# Minibinder against the NikR C-terminal domain of *Candidatus Thorarchaeota*

The target is the nickel-binding C-terminal domain of a NikR-type transcription factor. NikR proteins are nickel-responsive gene regulators.

Target sequence: MSFKPVAISMTESDLEELEFLLKEGEFSNRSDVVRHAVRALMSEHQKIERAKGVITVVVTALYYKKGQGHNISAVQHEFKDTISATVHSHTSDGSCIEVMIVTAKANIVRDFLKKLRAQKKVLKVEVSLIGGKP

The binding site combines strands around Thr56 to Leu62, Ser84 to Ser95, Ile97 to Thr103 and Lys124 to Ile130 with helix residues such as Glu17 and Phe20. Much of it is greasy, but charged Glu17, Asp93, Lys124 and Glu126 sit around it.

The binder is a 71-residue minibinder. Its first helix lies across the greasy strands, its first strand pairs with target strand residues 86 to 90, and its second helix adds packing on Val87, Val99 and Ile101.

Starting binder sequence: GEKDKERVNRIFEAALAAIKKFYFKAKKGVDSVEVEVNPKNNDEYVEAAIIALAVALKSKSKAKVEVRIIN

Structure prediction before any mutation:
Amino acid sequence: MSFKPVAISMTESDLEELEFLLKEGEFSNRSDVVRHAVRALMSEHQKIERAKGVITVVVTALYYKKGQGHNISAVQHEFKDTISATVHSHTSDGSCIEVMIVTAKANIVRDFLKKLRAQKKVLKVEVSLIGGKP
Amino acid sequence: GEKDKERVNRIFEAALAAIKKFYFKAKKGVDSVEVEVNPKNNDEYVEAAIIALAVALKSKSKAKVEVRIIN
Repeated sequence: MSFKPVAISMTESDLEELEFLLKEGEFSNRSDVVRHAVRALMSEHQKIERAKGVITVVVTALYYKKGQGHNISAVQHEFKDTISATVHSHTSDGSCIEVMIVTAKANIVRDFLKKLRAQKKVLKVEVSLIGGKP
Repeated sequence: GEKDKERVNRIFEAALAAIKKFYFKAKKGVDSVEVEVNPKNNDEYVEAAIIALAVALKSKSKAKVEVRIIN
């Protein structure tokens, strides 16, 4: 088993966060931080892909709202019966941050996420699995 | 009960963490926050978590907060 060097571009704020984690002393080097972050992301991804039954997820989307119309409203309308609540935040630069609490069968949640991520004006999507029904 | 508090807190913390990540990277201000709740597919714990999130966002950004019920 071998390691391969990889170059990664980071923003100034990304680098500030990375250096903060190193100062906290929980990670031995920058590569260690990155490997841990990748494993954490894969763990979250697998939880959603393997989920069964009715689940609740917190979906947070960053999207650009330039001009008229909203690029995610059609998806929200299609899935309105599965969206329990939303928090709409308008940023000063014209972007929107939408938090959506979705409760539905896992396959419906996966379909919702696929369609949301397909929207051209959606820049980022974060998903957290809260759990299934007890 | 304890399960109810854990569910509220998990929803709240997940949403807050994502919002902080987006705001921190973008160095953006928040002008307004609107909360919409769907009574047909909702429970009191989701409502509690979302209201707590709106209050937290208001306290951090001095944004106006509005809450609506969707029918």

All structures and binding outcomes here are computer estimates drawn from predicted interfaces; nothing has been measured.

## Lys21 to Phe and Lys28 to Tyr

In the starting design, Lys21 on helix 1 formed a salt bridge with target Glu126. Lys28, in the following loop, formed one with target Asp93 and packed on Thr91. This mutant replaced both lysines with uncharged aromatics.

Once both swaps were considered, binding was expected to decrease greatly relative to the best design so far, so neither was kept. The new side chains could not be placed reliably. Losing two positive charges that faced target acids is a likely reason.

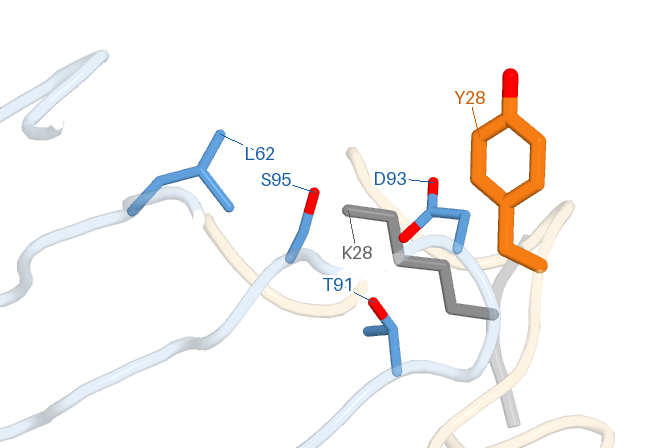
Lys28 to Tyr near target Leu62, Thr91, Asp93 and Ser95, with the old side chain gray, the new one orange and the target blue. Only one of the repeated predictions is pictured each time, with dashes for its possible hydrogen bonds; only those that persist from model to model count as bonds in the text.

## Phe22 to Tyr and Leu53 to Gly

Phe22, on helix 1, packed on target Thr60, Ala61, Leu62, Ile97, Lys124 and Glu126. Leu53, on helix 2, packed on target Val87 and Val99. The swaps added a hydroxyl at 22 and removed the side chain at 53.

As a variant of the best design so far, this mutant was predicted to be a weaker binder, and it was dropped. Neither new residue had a trustworthy modelled position. The lost greasy packing of Leu53 may have contributed, but the pair does not separate the two effects.

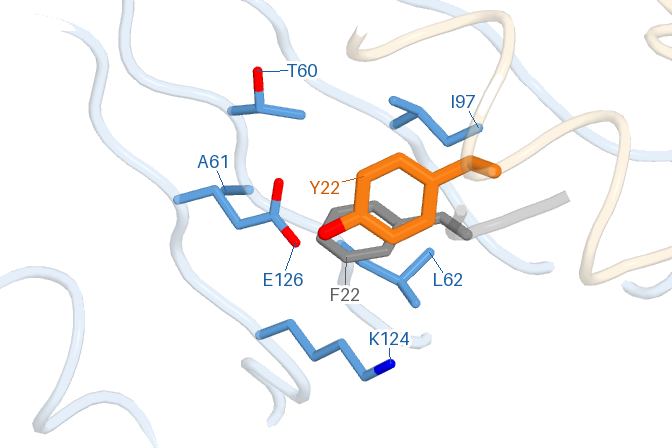
Phe22 to Tyr beside target Thr60, Ala61, Leu62, Ile97, Lys124 and Glu126.

## Ile11 to Leu and Glu36 to Val

Ile11, on helix 1, packed on target Val58 and Ile130. Glu36, on strand 1, paired through its backbone with target Thr86, while its side chain hydrogen-bonded to and packed on target His88.

For this pair, the model expected binding to fall, and the starting design remained the best so far. The new contacts were too uncertain to read. One possibility is that a greasy valine suited position 36 poorly where a polar residue had been.

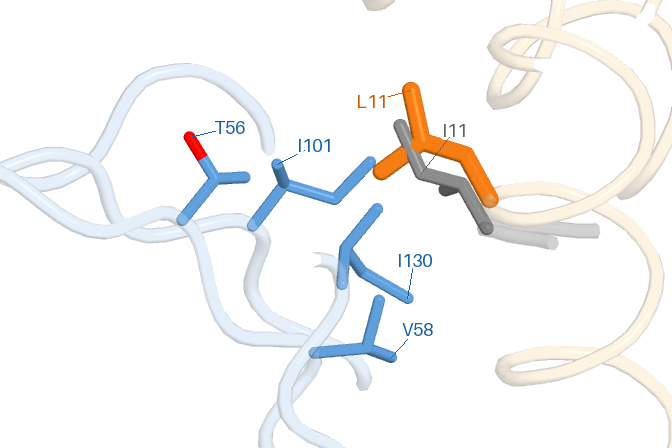
Ile11 to Leu beside target Thr56, Val58, Ile101 and Ile130.

## Glu36 to Ser and Ile50 to Ala

This mutant revisited Glu36, with the same Thr86 and His88 contacts, and changed Ile50 on helix 2, which packed on target Val87 and Ile101. Both swaps made the side chain smaller.

Glu36 to Ser with Ile50 to Ala vs. the best design so far: predicted stronger. Both swaps were carried forward. Ser36 kept the backbone pairing with Thr86 but lost the His88 contacts, and Ala50 made only light contact with Ala85, Val87 and Ile101. Elsewhere, binder Ile11 gained packing on Ile101, Ala15 on Val99, and Lys25 a salt bridge with Glu17. These gains may have outweighed the losses.

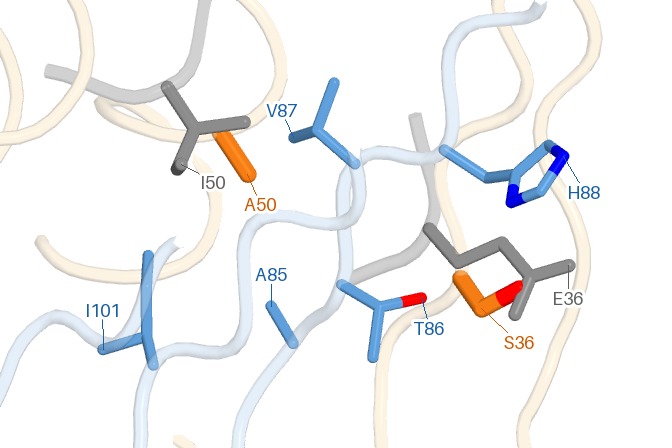
Glu36 to Ser and Ile50 to Ala near target Ala85, Thr86, Val87, His88 and Ile101.

## Ile19 to Ala and Phe22 to Asn

Ile19, on helix 1, packed on target Val99. Phe22 still covered its broad patch from Thr60 to Leu62 and across Ile97, Lys124 and Glu126.

Against the target, these swaps made for a worse binder by prediction, and they were not kept. Ala19 had no steady target contact and Asn22 packed only on Ile97. Binder Ala15 and Ala18 also lost packing, on Val99 and Glu126 respectively. The likely reason is that smaller side chains, one of them polar, gave up greasy contact.

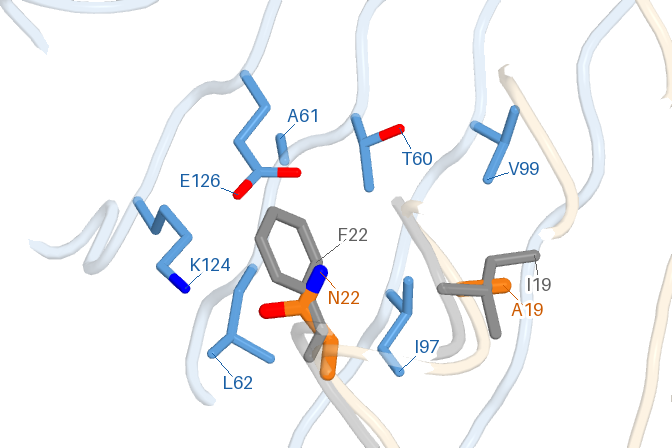
Phe22 to Asn and Ile19 to Ala near target Thr60, Ala61, Leu62, Ile97, Val99, Lys124 and Glu126.

## Arg7 to Lys and Val46 to Phe

Arg7, early in helix 1, hydrogen-bonded to target Thr56. Val46, on helix 2, packed on target Ser84 and Ile101. One swap kept the positive charge; the other enlarged a greasy side chain.

Predicted binding was examined for the pair, and the result was a loss relative to the best design so far, which stayed in place. Lys7 only grazed Thr56 and Ile130, while Phe46 packed on the same two residues as Val46. The lost hydrogen bond may have mattered, though an effect of the bulkier Phe46 cannot be excluded.

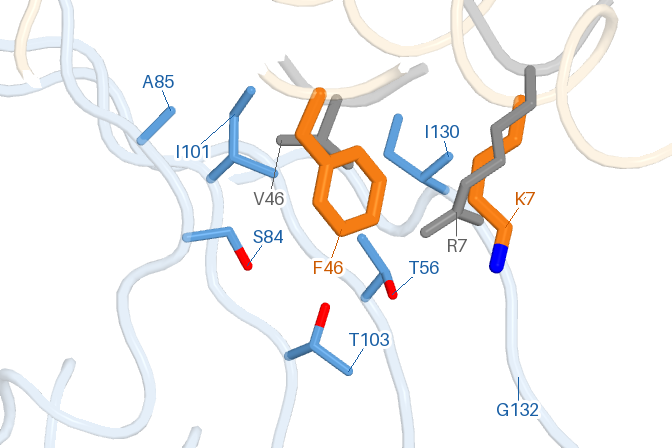
Val46 to Phe and Arg7 to Lys near target Thr56, Ser84, Ala85, Ile101, Thr103, Ile130 and Gly132.

## Asn38 to Asp and Asn41 to Ser

Both asparagines sat in the loop after strand 1. The Asn38 side chain hydrogen-bonded to the backbone of target Lys80 and Ile83, and its own backbone paired with Ser84. The Asn41 side chain reached the backbone of Asp81, Thr82 and Thr103, and also bonded to Ser84.

Once this mutant was considered, binding was expected to decrease greatly relative to the best design so far, and both asparagines were retained. Asp38 kept only its Ser84 contacts, and Ser41 merely packed on Ser84. Losing that set of side-chain hydrogen bonds is the likely reason.

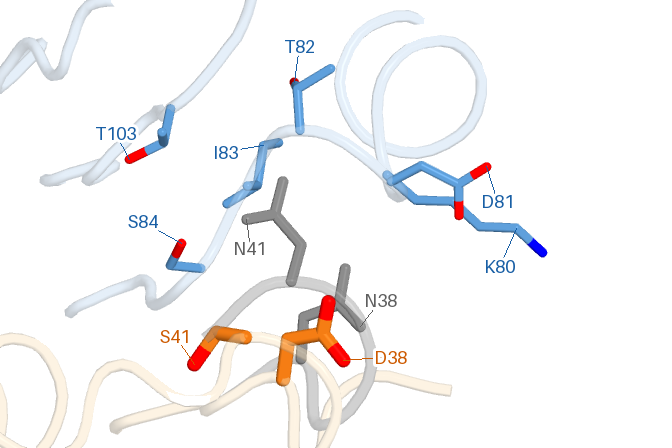
Asn38 to Asp and Asn41 to Ser near target Lys80, Asp81, Thr82, Ile83, Ser84 and Thr103.

## Lys25 to Glu and Ala26 to Glu

Lys25, in the loop after helix 1, formed a salt bridge with target Glu17 but also lay near the like-charged Lys124. Its neighbor Ala26 had no steady target contact.

As a variant of the best design so far, this double-glutamate mutant was predicted to be a weaker binder and was set aside. Both glutamates formed salt bridges with Lys124, and Glu26 packed on Leu62. However, Glu25 now faced the like-charged Glu17, and that repulsion may have cost more than the new contacts returned.

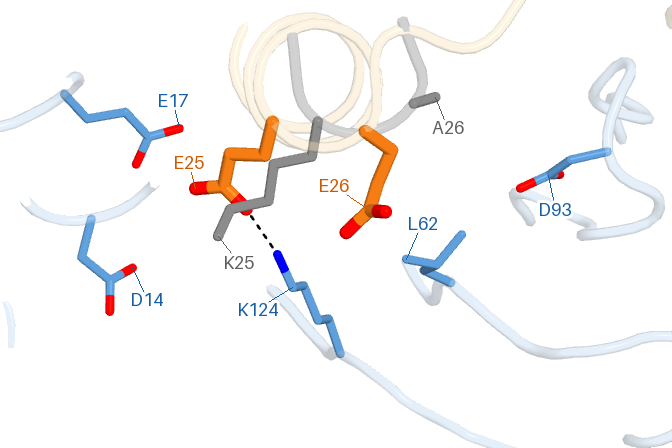
Lys25 to Glu and Ala26 to Glu near target Asp14, Glu17, Leu62, Asp93 and Lys124.

## Ala26 to Arg and Asp31 to Thr

Ala26 was again the contact-free loop position. Asp31, on strand 1, paired through its backbone with target His90 and packed on Ser92.

For these two swaps, the model expected binding to rise, and both were carried forward. Arg26 formed a salt bridge with target Asp93, while Thr31 kept the His90 pairing and Ser92 packing. Lys25 lost its bridge to Glu17. The new attraction to Asp93 may have helped, but the swaps were not tested apart.

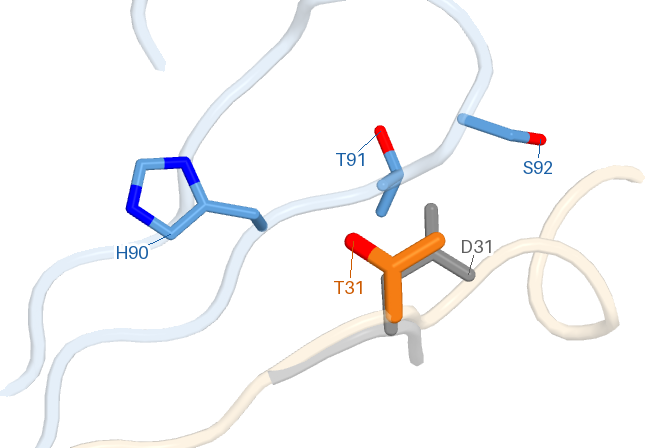
Asp31 to Thr near target His90, Thr91 and Ser92.

## Ala15 to Pro and Val35 to Pro

Ala15, on helix 1, packed on target Val99. Val35, on strand 1, lightly touched Thr86 and Val87. This mutant placed a proline in each element.

Ala15 to Pro with Val35 to Pro vs. the best design so far: predicted far weaker, so neither was kept. The model gave no dependable placement for either proline. Proline has no backbone N–H to donate and commonly disrupts helices and strands, which probably explains the drop.

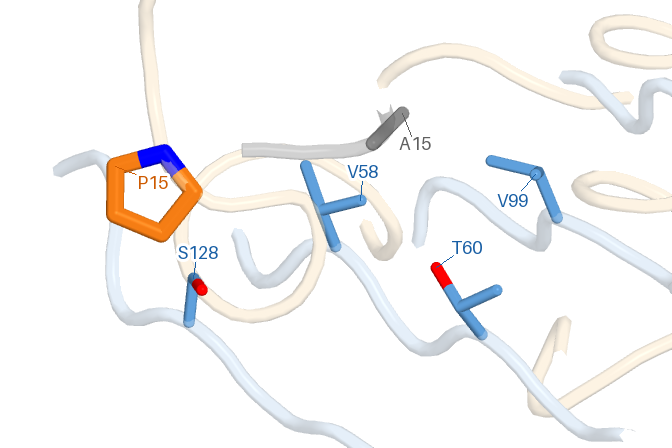
Ala15 to Pro, laid onto the earlier design's pose, near target Val58, Thr60, Val99 and Ser128.

## Val37 to Leu and Asp43 to Glu

Val37, at the end of strand 1, lightly touched target Ser84 and Ala85. Asp43, in a loop, had no steady target contact. Both swaps lengthened the side chain and kept its character.

Against the target, the pair made for a better binder by prediction, and both swaps were carried forward. Leu37 touched the same residues just as lightly, and Glu43 still touched nothing. Arg7 lost its hydrogen bond to Thr56, and Ala14 its packing on Val58. The contacts do not explain the gain.

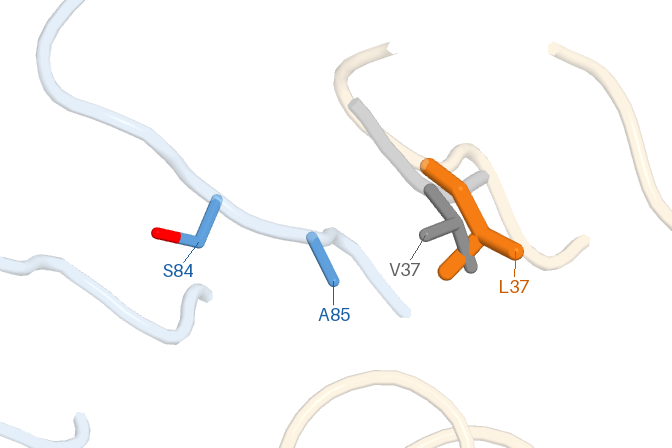
Val37 to Leu near target Ser84 and Ala85.

## Phe22 to Ile and Ser32 to Lys

Phe22 now packed on target Val125 as well as its earlier partners. Ser32, on strand 1, paired through its backbone with target His90.

Predicted binding was examined for this mutant, and the result was a large loss relative to the best design so far; both swaps were dropped. Ile22 kept most of the patch but lost Ala61 and Val125. Lys32 kept the pairing and packed on His90. Isoleucine's smaller, non-aromatic side chain may have filled the patch less well, though Lys32 could share the blame.

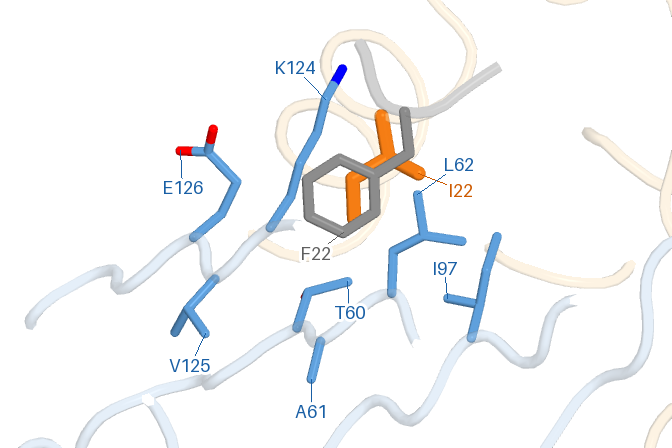
Phe22 to Ile near target Thr60, Ala61, Leu62, Ile97, Lys124, Val125 and Glu126.

## Ala14 to Trp and Leu57 to Ala

Ala14, on helix 1, lightly touched target Ser128 and Ile130. Leu57, on helix 2, lightly touched Val87 and Ser89.

Once this mutant was considered, binding was expected to decrease greatly relative to the best design so far, which stayed unchanged. Neither new side chain could be located with confidence. Tryptophan is far bulkier than alanine and may not have fitted where the helix ran close to the target.

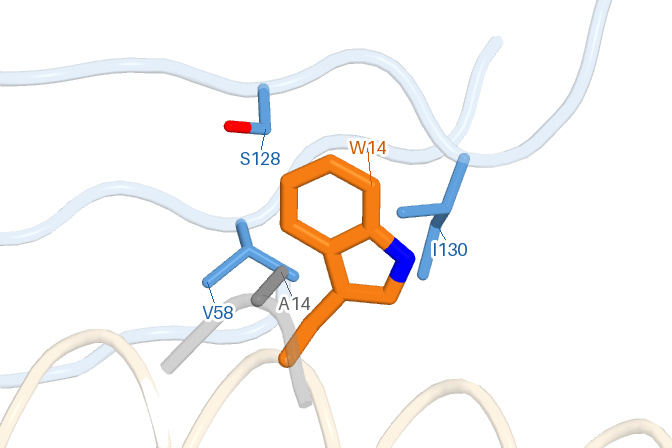
Ala14 to Trp near target Val58, Ser128 and Ile130.

## Ser32 to Gly and Ala50 to Val

Ser32 again offered its backbone pairing with target His90. Ala50, on helix 2, lightly touched Ala85, Val87 and Ile101.

As a variant of the best design so far, this mutant was predicted to be about as effective a binder, so Ser32 and Ala50 stayed. Gly32 kept the pairing, and Val50 packed more firmly on the same three residues. Any benefit from that extra greasy contact may have been offset elsewhere.

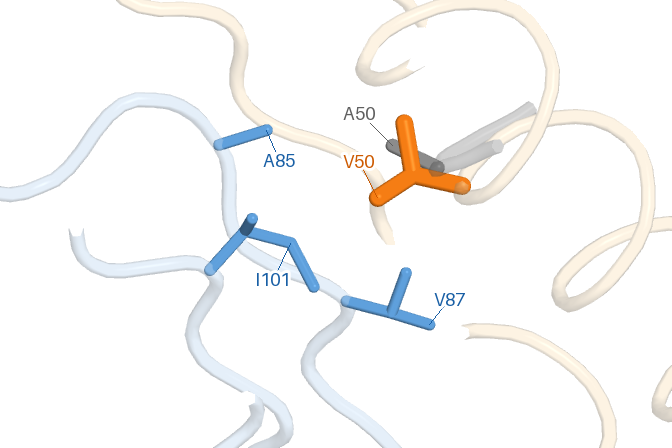
Ala50 to Val near target Ala85, Val87 and Ile101.

## Val33 to Ala and Glu34 to Val

Val33, on strand 1, lightly touched target Val87, His88 and Ser89. Its neighbor Glu34 paired through its backbone with His88.

For this pair, the model expected binding to fall, and neither swap was kept. Ala33 still grazed His88 and Ser89, and Val34 kept its pairing. Nearby, however, Gly29 lost a backbone hydrogen bond to Ser92, and the Thr31 side chain lost one to the backbone of His90. Those losses may account for the drop.

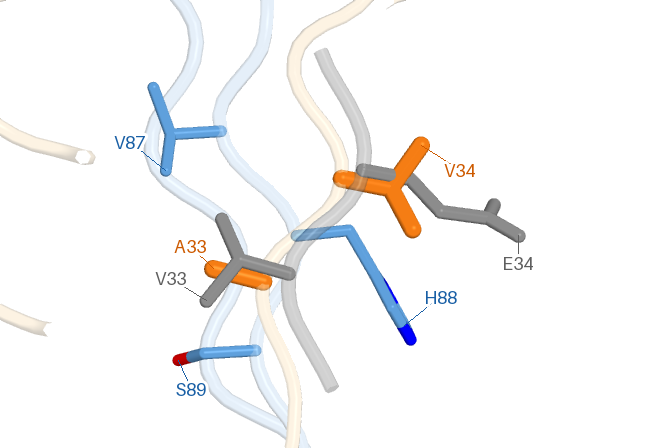
Glu34 to Val and Val33 to Ala near target Val87, His88 and Ser89.

## Ile11 to Met and Ser36 to Glu

Ile11 packed on target Val58, Ile101 and Ile130. Ser36 paired through its backbone with Thr86. The second swap restored the glutamate of the starting design.

Ile11 to Met with Ser36 to Glu vs. the best design so far: predicted far weaker, and both were dropped. Met11 packed on the same three residues, and Glu36 kept the Thr86 pairing. The contacts therefore do not explain so large a fall.

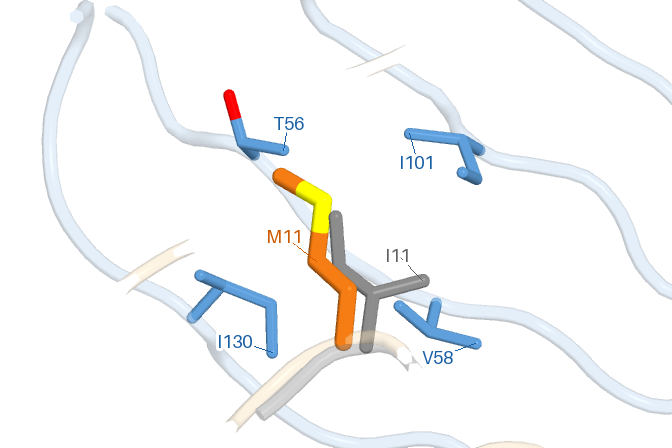
Ile11 to Met near target Thr56, Val58, Ile101 and Ile130.

## Phe22 to Trp and Val33 to Thr

Phe22 held the same broad patch, from Thr60 to Leu62, Ile97 and Lys124 to Glu126. Val33 made its light contacts with Val87, His88 and Ser89.

Against the target, the pair made for a worse binder by prediction, and it was not kept. Trp22 lost Ile97 and Val125, while Thr33 gained a hydrogen bond to Ser89. Phe24 lost its packing on Glu17 and Phe20, and Leu53 its packing on Val99. Tryptophan's larger size may have disturbed the surrounding fit.

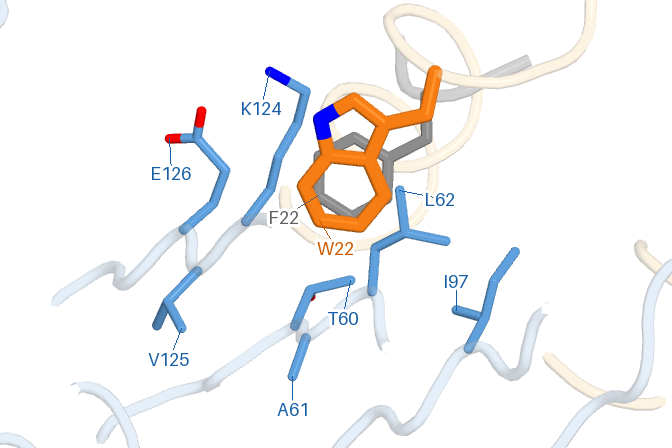
Phe22 to Trp near target Thr60, Ala61, Leu62, Ile97, Lys124, Val125 and Glu126.

## The final design

The overall best was the design carrying Arg26, Thr31, Ser36, Leu37, Glu43 and Ala50. It was predicted to bind far better than the starting design.

Final binder sequence: GEKDKERVNRIFEAALAAIKKFYFKRKKGVTSVEVSLNPKNNEEYVEAAAIALAVALKSKSKAKVEVRIIN

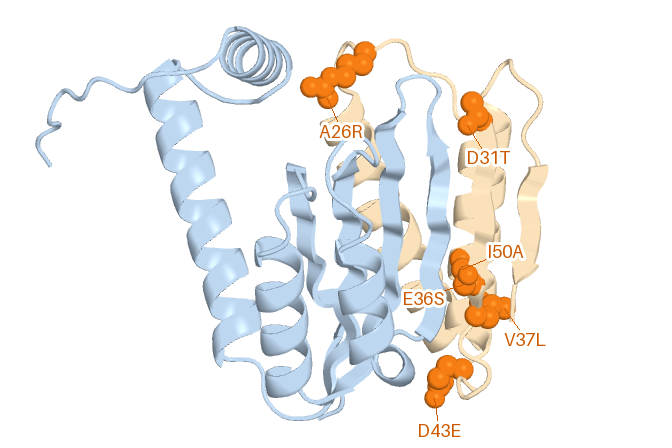
The whole final complex, with the target pale blue, the binder pale orange and the side chains that differ from the start as orange spheres.

## What this target wants from a binder

The predictions favor a greasy helix 1 face. Phe22 is its center: tyrosine, asparagine, isoleucine and tryptophan all appeared in weaker mutants, always beside a second swap. Ile11 likewise looked preferable to leucine or methionine, with the same caveat. On helix 2, Leu53 is worth keeping, while alanine or valine both seemed acceptable at 50.

Around that core, positive charge suits target acids: Lys21 faces Glu126 and Lys28 faces Asp93. At 25 and 26, paired glutamates were unfavorable, whereas Arg26 appeared in a better design.

Strand 1 needs its backbone pairing with residues 86 to 90. Small, polar serine at 36 is the favored choice, though every test there included another swap. In the next loop, Asn38 and Asn41 should stay as side chains that can hydrogen-bond to the target backbone.

The main things to avoid are proline in the helix or strand, tryptophan at 14, and trading charged or hydrogen-bonding side chains for ones that cannot replace those contacts.